# Tuning a nanobody against a DUF3850 domain-containing protein

The target was a DUF3850 domain-containing protein: MEPIITCTNRNMNSTKSIEKKVWPEYFQKILDGVKTYELRLADFQCNPGDTLVLQEWDPNTKEYTGRKLEKTVTYVGKTKDLSFWSKEEIEEYGYQIIAFK

The starting nanobody was: EVQLVESGGGLVQAGGSLRLFCAASGFTSDVILSAWLRQAPGKRREWVALIYDEGQIEYAKSVKDRFTISRDNAKNTVSLQMNSLKPEDTAIYFCAKAYLRDDKLSESWGQGTQVTVSS

A model of the two together, with the target as the first chain:
């Protein structure tokens, strides 16, 4: 079976931990279980099994609040794979949709 | 399954305005982005306007400053206000959404609404 394109590589070397800032409003939605994904620029490698370390960061104070969440990546989709645009229109990274639990 | 229905298309004079609506129905888990696309006769379909779940908006250069995408989450609708219309805006306009279902990226498309801009 060939799944839709994800960041997966058959020769995965290791699982890794990826740290990302999350604004308080979205952090709370993830904590409450309402938001089960992150939308990020696809300029870094992310694979199923990786750990996404989400750290609440307040853009008004420009400081971490001290809250964090660790989520296991379950799926990575790429917006460039959507049929919304042609190959000619997709010349850069696009976004990746990092689903987690 | 998400179902998308476009409305608001029609015939309009050059320089005029038109507002398209996209109504969504069906069960939807996580909508990632909503888009308006168009296909003119004999041309490839092209994206026109995008709105992401978190509110980020992008426009194709050909429509920037003339078209405005917006959404009403309470009514589960996405709209496209089209001002200063030109004959080259004549096309079938499609609403599309990308969403997560069963931990997988899915997409749904409307059947399209015709917009015709006369000289």
């Amino acid at each position: 079976m060939e799944p839709i394109i994800t960041c997966t590589n058959r020769n995965m070397n290791s699982t890794k931990s990826i740290e990302k800032k999350v604004w308080p409003e979205y952090f709370q939605k993830i904590l409450d279980g309402v938001k089960t994904y992150e939308l990020r620029l696809a300029d870094f490698q992310c694979n199923p099994g990786d750990t996404l370390v989400l750290q609440e960061w307040d853009p008004n104070t420009k400081e971490y609040t001290g809250r964090k969440l660790e989520k296991t990546v379950t799926y990575v989709g790429k917006t460039k794979d959507l049929s919304f645009w042609s190959k000619e229109e997709i010349e850069e990274y696009g976004y990746q949709i990092i689903a987690f639990k | 399954e998400v179902q998308l229905v476009e409305s608001g298309g029609g015939l309009v004079q050059a320089g005029g305005s038109l507002r398209l609506f996209c109504a969504a129905s069906g069960f939807t888990s996580d909508v990632i982005l909503s888009a308006w696309l168009r296909q003119a006769p004999g041309k490839r379909r092209e994206w026109v306007a995008l709105i992401y779940d978190e509110g980020q908006i992008e426009y194709a250069k050909s429509v920037k400053d003339r078209f405005t995408i917006s959404r009403d989450n309470a009514k589960n609708t996405v709209s496209l206000q089209m001002n200063s219309l030109k004959p080259e805006d004549t096309a079938i306009y499609f609403c599309a959404k990308a969403y997560l279902r069963d931990d997988k990226l899915s997409e749904s498309w409307g059947q399209g609404t015709q917009v015709t801009v006369s000289s």

The site combined a strand surface, including target Tyr37, Tyr75 and Ile97, with a loop bearing Leu82, Ser83, Phe84 and Trp85. The binder's CDRs covered the strands and joined framework residues around Phe84. Numbering is sequential along each chain and follows no antibody scheme.

All structures and binding effects here were predicted by computer, not measured in a laboratory. Each design was made from, and compared with, the best one so far, called the working design.

## 1. Positions 30 and 105

Tyrosine in place of Asp30, with aspartate in place of Leu105, scored far below the starting design. In CDR1, Asp30 had hydrogen-bonded to target Thr36, while Leu105 in CDR3 had rested against target Tyr75, Leu82 and Ile97. No reliable pose emerged, but burying a carboxylate among those hydrophobic groups would plausibly be costly.

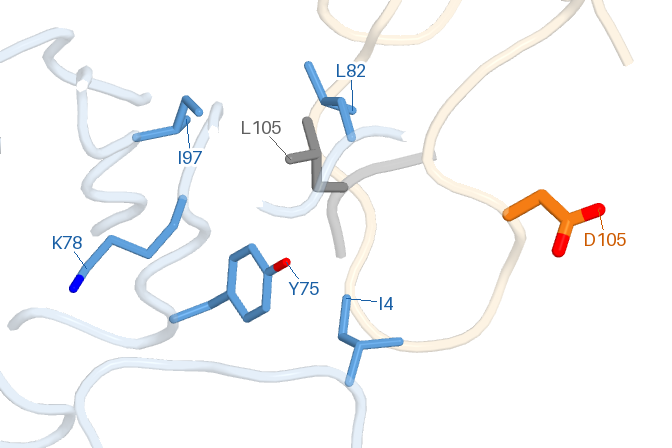
Aspartate (orange) in place of Leu105 (gray), overlaid on the earlier pose, with target residues including Tyr75, Leu82 and Ile97 in blue. Only one of the repeated predictions is pictured each time, with dashes for its possible hydrogen bonds; some don't hold up in repeat predictions, and the text doesn't count them.

## 2. Positions 53 and 105

Threonine in place of Asp53 and arginine in place of Leu105 were predicted to diminish binding sharply. Asp53, in CDR2, had hydrogen-bonded to target Tyr37. The variant could not be placed confidently, leaving both the loss of that bond and a charge at hydrophobic position 105 as suspects.

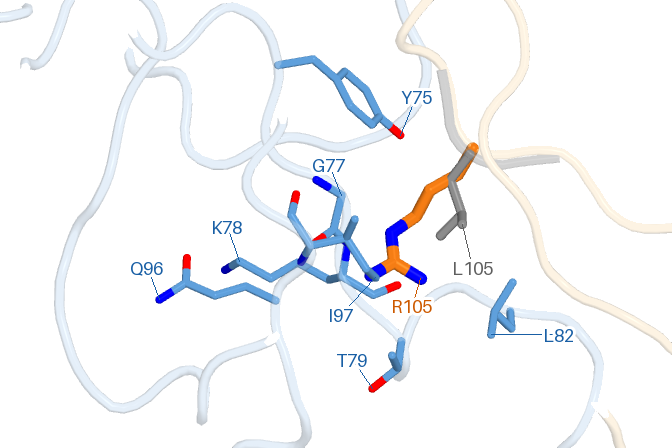
Arginine in place of Leu105, overlaid on the earlier pose beside target Tyr75, Leu82 and Ile97.

## 3. Positions 52, 53 and 98

Threonine in place of Tyr52, isoleucine in place of Asp53 and lysine in place of Ala98 came out far behind in the prediction. Tyr52 had leaned on target Leu39 and Tyr95, and Ala98 on target Leu82 and Phe84. The new geometry was uncertain, though lysine may have crowded the loop while CDR2 lost aromatic packing.

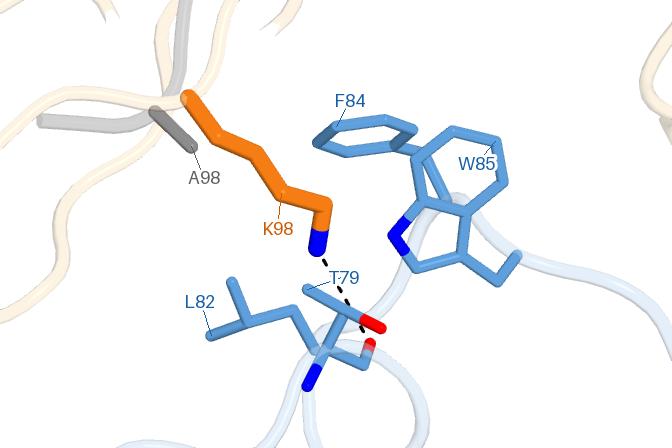
Lysine in place of Ala98, with target Thr79, Leu82, Phe84 and Trp85.

## 4. Positions 32 and 103

The design with arginine in place of Ile32 and glycine in place of Asp103 was strongly disfavored by the calculation. Ile32 had met target Tyr37 and Ile97, whereas Asp103 only grazed the target. That made the large charged group at 32 the likelier cause, although there was no dependable pose to check.

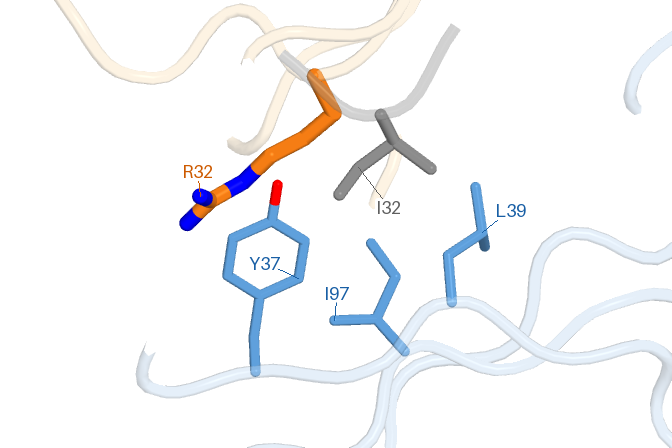
Arginine in place of Ile32, with target Tyr37, Leu39 and Ile97.

## 5. Positions 30 and 32

Phenylalanine in place of Asp30 and glutamine in place of Ile32 scored below the starting design. Phe30 stayed against target Tyr37 but lost the hydrogen bond to Thr36. Gln32 still reached target Tyr37 and Ile97, where a polar amide may have fitted less well than isoleucine.

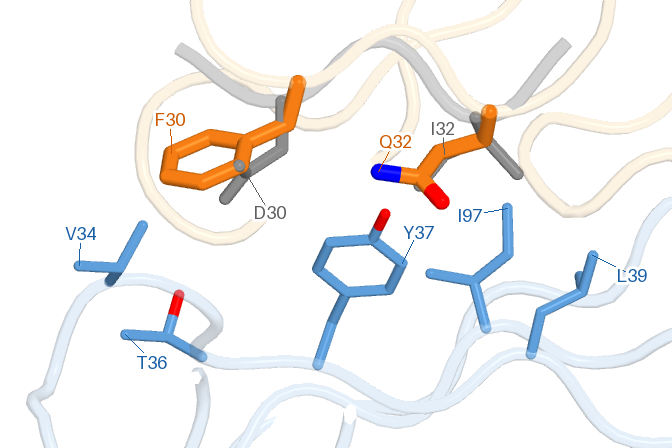
Glutamine in place of Ile32 and phenylalanine in place of Asp30, with target Thr36, Tyr37 and Ile97.

## 6. Positions 30 and 54

Lysine in place of Asp30 and arginine in place of Glu54 were predicted to boost binding, and both entered the working design. In CDR2, Glu54 had formed a salt bridge with target Lys35 while sitting near the like-charged Glu38. Arg54 reversed that arrangement, pairing with Glu38 near Lys35, and kept the contact with target Tyr26.

Lys30 gave up the bond to target Thr36, so that bond was dispensable, and binder Ile32 gained contact with target Leu39. The new charge pairing may have helped, but neither substitution was tested alone.

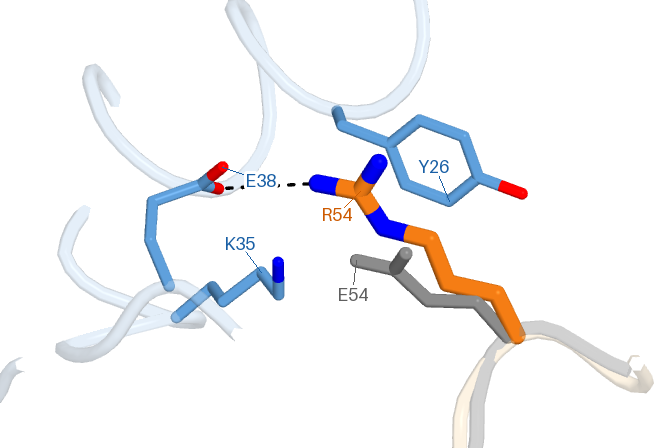
Arginine in place of Glu54, with target Tyr26, Lys35 and Glu38.

## 7. Positions 54 and 105

Glutamate in place of Arg54 and isoleucine in place of Leu105 scored far below the new working design. The reversion removed the partner of target Glu38, and isoleucine's earlier branch point may have disturbed the backbone hydrogen bond from 105 to target Tyr75. No trustworthy pose was available to confirm either idea.

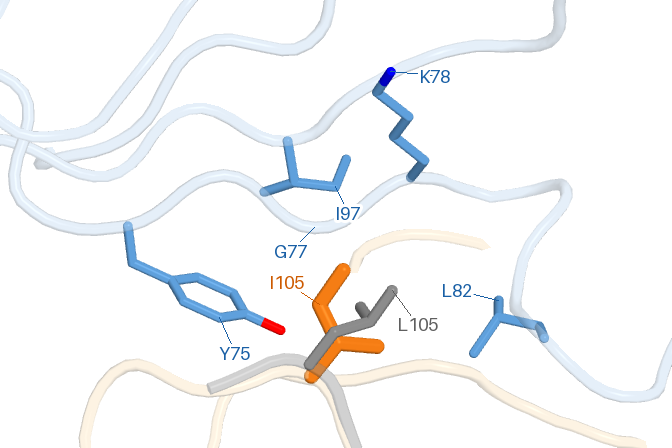
Isoleucine in place of Leu105, with target Tyr75, Leu82 and Ile97.

## 8. Positions 33 and 58

With lysine in place of Leu33 and serine in place of Glu58, the design came out far behind in the prediction and lacked a settled pose. Leu33 had packed against target Phe84, while Glu58 merely brushed target Tyr95. A charge beside the phenyl ring seemed the more probable liability.

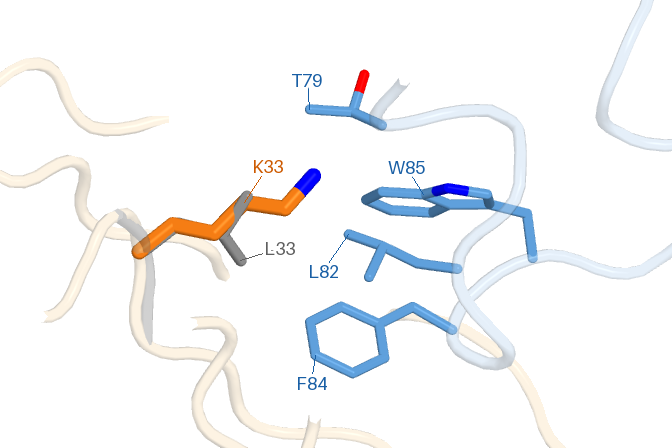
Lysine in place of Leu33, overlaid on the earlier pose beside target Leu82, Phe84 and Trp85.

## 9. Positions 54, 58 and 103

Glutamate in place of Arg54, leucine in place of Glu58 and asparagine in place of Asp103 were heavily disfavored by the calculation. Glu54 regained its bridge to target Lys35 but again lay near Glu38, and binder Ile32 lost target Leu39. Leu58 met target Tyr93, while Asn103 scarcely reached target Tyr75. Renewed repulsion at 54 was one possible explanation.

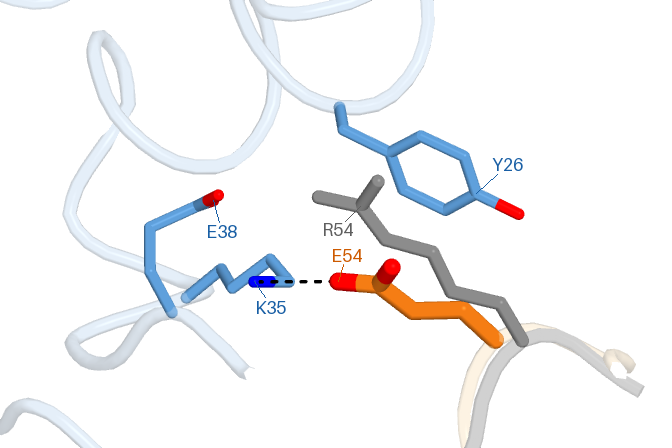
Glutamate in place of Arg54, with target Tyr26, Lys35 and Glu38.

## 10. Positions 53, 100 and 107

Glutamate in place of Asp53, histidine in place of Leu100 and aspartate in place of Glu107 were predicted to diminish binding greatly. In CDR3, Leu100 had covered target Tyr37, Tyr75 and Ile97, and Glu107 had hydrogen-bonded to the backbone and side chain of target Ser83. The pose was unresolved, but histidine may have been too polar and aspartate too short.

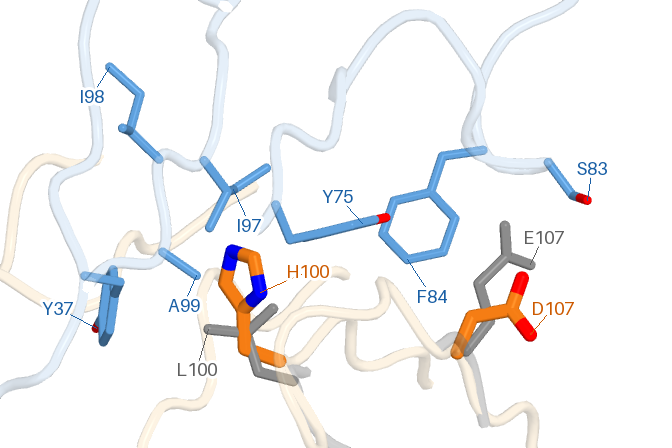
Aspartate in place of Glu107 and histidine in place of Leu100, overlaid on the earlier pose beside target Tyr37, Ser83, Phe84 and Ile97.

## 11. Positions 53, 96 and 105

Arginine in place of both Asp53 and Ala96, with aspartate in place of Leu105, scored far below the working design and gave no credible pose. Small Ala96 had sat against target Phe84, probably leaving little room for arginine. Position 105 again offered a charge to a hydrophobic surface.

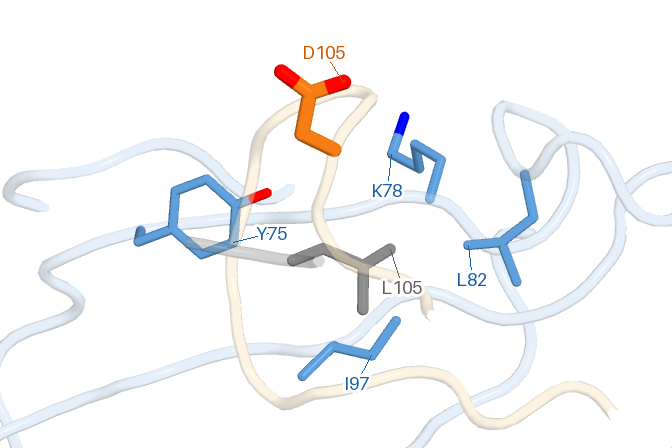
Aspartate in place of Leu105, overlaid on the earlier pose beside target Tyr75, Lys78, Leu82 and Ile97.

## 12. Positions 53, 58 and 105

Phenylalanine in place of each of Asp53, Glu58 and Leu105 came out far behind in the prediction, with the binder's placement uncertain. A phenyl ring could not reproduce Asp53's hydrogen bond to target Tyr37. At 105, as with isoleucine, hydrophobicity may have been insufficient without leucine's shape.

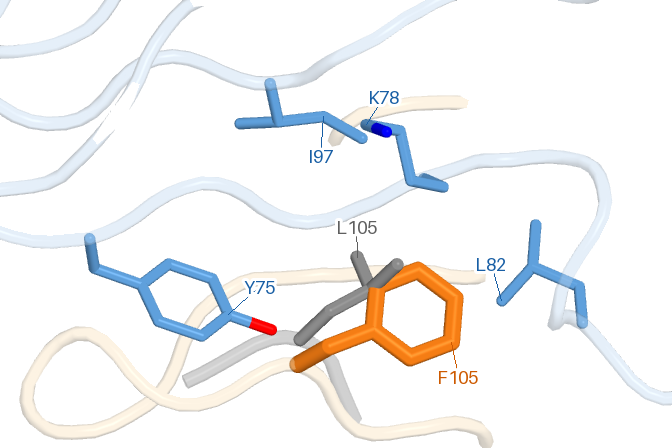
Phenylalanine in place of Leu105, overlaid on the earlier pose beside target Tyr75, Leu82 and Ile97.

## 13. Positions 54 and 103

Tyrosine in place of both Arg54 and Asp103 was strongly disfavored by the calculation. Neutral tyrosine could not keep the salt bridge from 54 to target Glu38. Without a reliable model, the contribution of the ring at 103 remained unexplained.

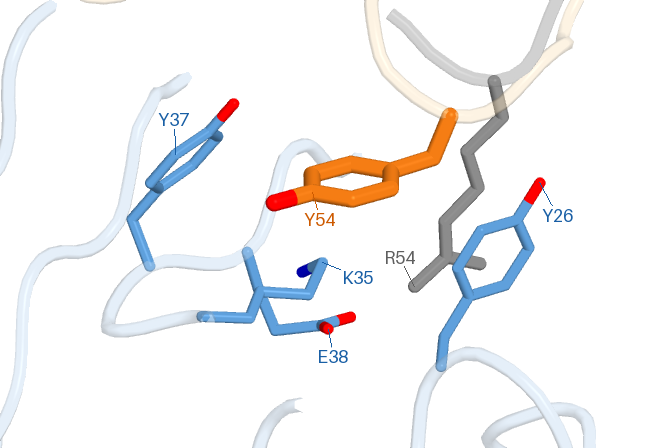
Tyrosine in place of Arg54, with target Tyr26, Lys35, Tyr37 and Glu38.

## 14. Positions 58, 103 and 106

Leucine in place of Glu58, asparagine in place of Asp103 and lysine in place of Ser106 came out ahead in the prediction, and all joined the working design. Where the acids had only skimmed the target, Leu58 now rested on target Glu92, and Asn103 touched target Tyr37 and hydrogen-bonded to the backbone and side chain of Thr36. Position 106 made no stable contact before or after.

Elsewhere, binder Leu33 gained target Thr79 and Trp85, and framework Trp47 gained target Ile90. Binder Ile32 left target Tyr37 and Ile97, and framework Arg44 lost its salt bridge to target Glu88. Design 9 had also carried Leu58 and Asn103, so any benefit from them apparently depended on Arg54, Lys106 or both.

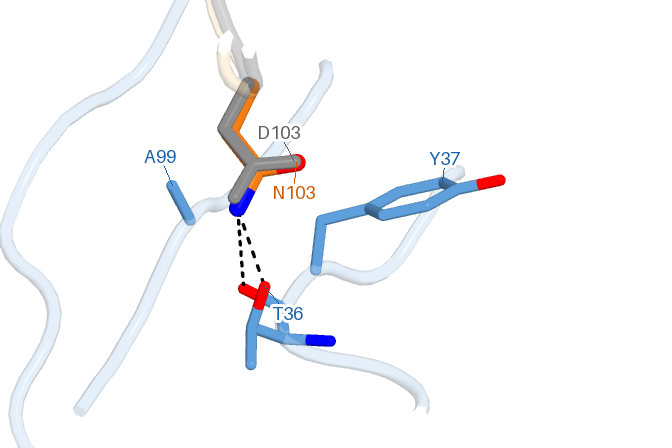
Asparagine in place of Asp103, with the old binder overlaid on the new pose beside target Thr36, Tyr37 and Ala99.

## 15. Positions 29, 33 and 102

Glycine in place of Ser29, valine in place of Leu33 and glutamate in place of Asp102 scored far below the updated working design. Positions 29 and 102 had no lasting target contact in either form. Leu33 had engaged target Thr79, Phe84 and Trp85, but the shorter valine only grazed Leu82 and Phe84. Binder Ile32 returned to target Tyr37 and Ile97, while Asn103 lost its bond to the side chain of target Thr36.

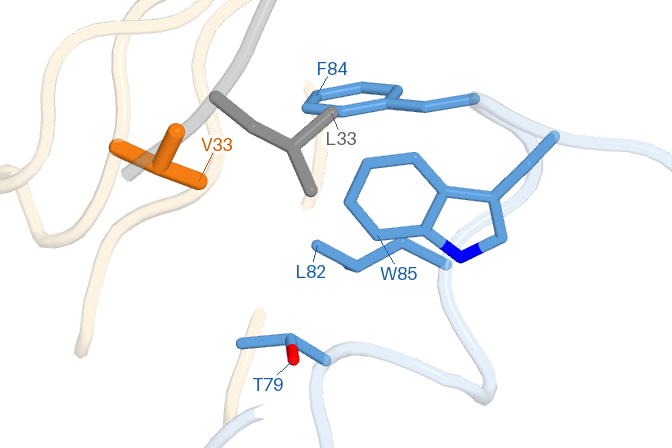
Valine in place of Leu33, with target Thr79, Leu82, Phe84 and Trp85.

## 16. Positions 33 and 102

Valine in place of Leu33 and glutamate in place of Asp102 were predicted to diminish binding steeply even with Ser29 retained. Val33 again hardly reached the loop, binder Trp47 lost target Glu89 and Ile90, and Leu58 lost target Glu92. Poorer filling at 33 was the likeliest cause, though Glu102 could not be excluded.

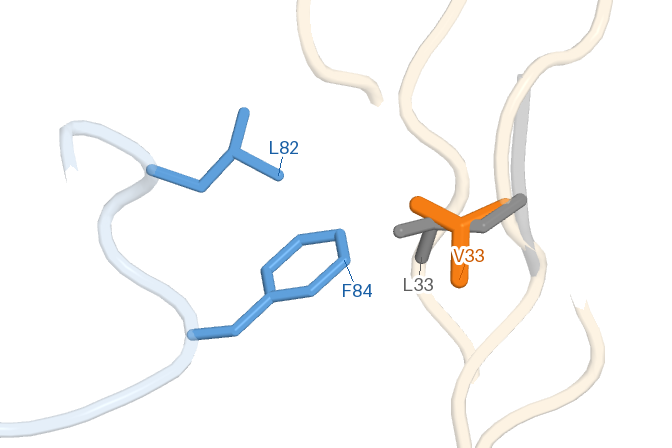
Valine in place of Leu33, with the old binder overlaid on the new pose beside target Leu82 and Phe84.

## The final design and what the predictions favor

Design 14 was the best overall, carrying Lys30, Arg54, Leu58, Asn103 and Lys106. It scored far above the start, with a moderately confident predicted interface.

Its sequence was: EVQLVESGGGLVQAGGSLRLFCAASGFTSKVILSAWLRQAPGKRREWVALIYDRGQILYAKSVKDRFTISRDNAKNTVSLQMNSLKPEDTAIYFCAKAYLRDNKLKESWGQGTQVTVSS

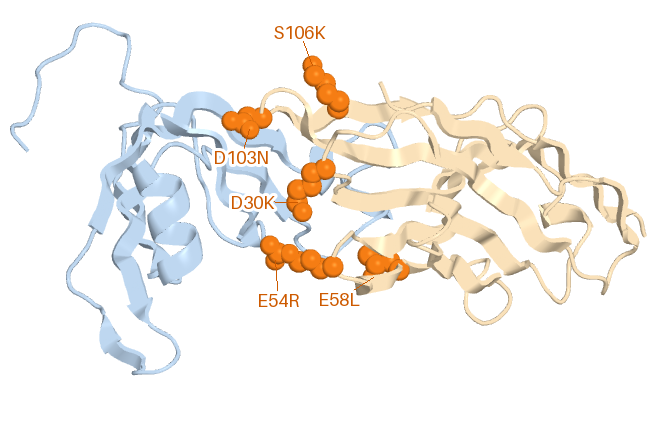
The final complex, with the target pale blue, the binder pale orange and side chains differing from the start as orange spheres.

The predictions favored a hydrophobic enclosure of target Phe84 and Trp85, built from binder Leu33, Leu37, Trp47, Leu50 and Trp109, with small alanines at 35, 96 and 98 beside the same loop. In CDR3, they favored Leu100 and Leu105 against the strands, Glu107 reaching target Ser83, and Asn103 bonding to target Thr36. Leucine at 58 and basic residues at 30, 54 and 106 accompanied the gains, although the final contacts did not explain the basic residues.

Because substitutions always came in groups, preferences at single positions remain inferences. The calculations argued against charge or altered shape at 105, charge or a shorter chain at 33, polar residues at 32, long charged chains at 96 and 98, and replacing Asp53 or Arg54.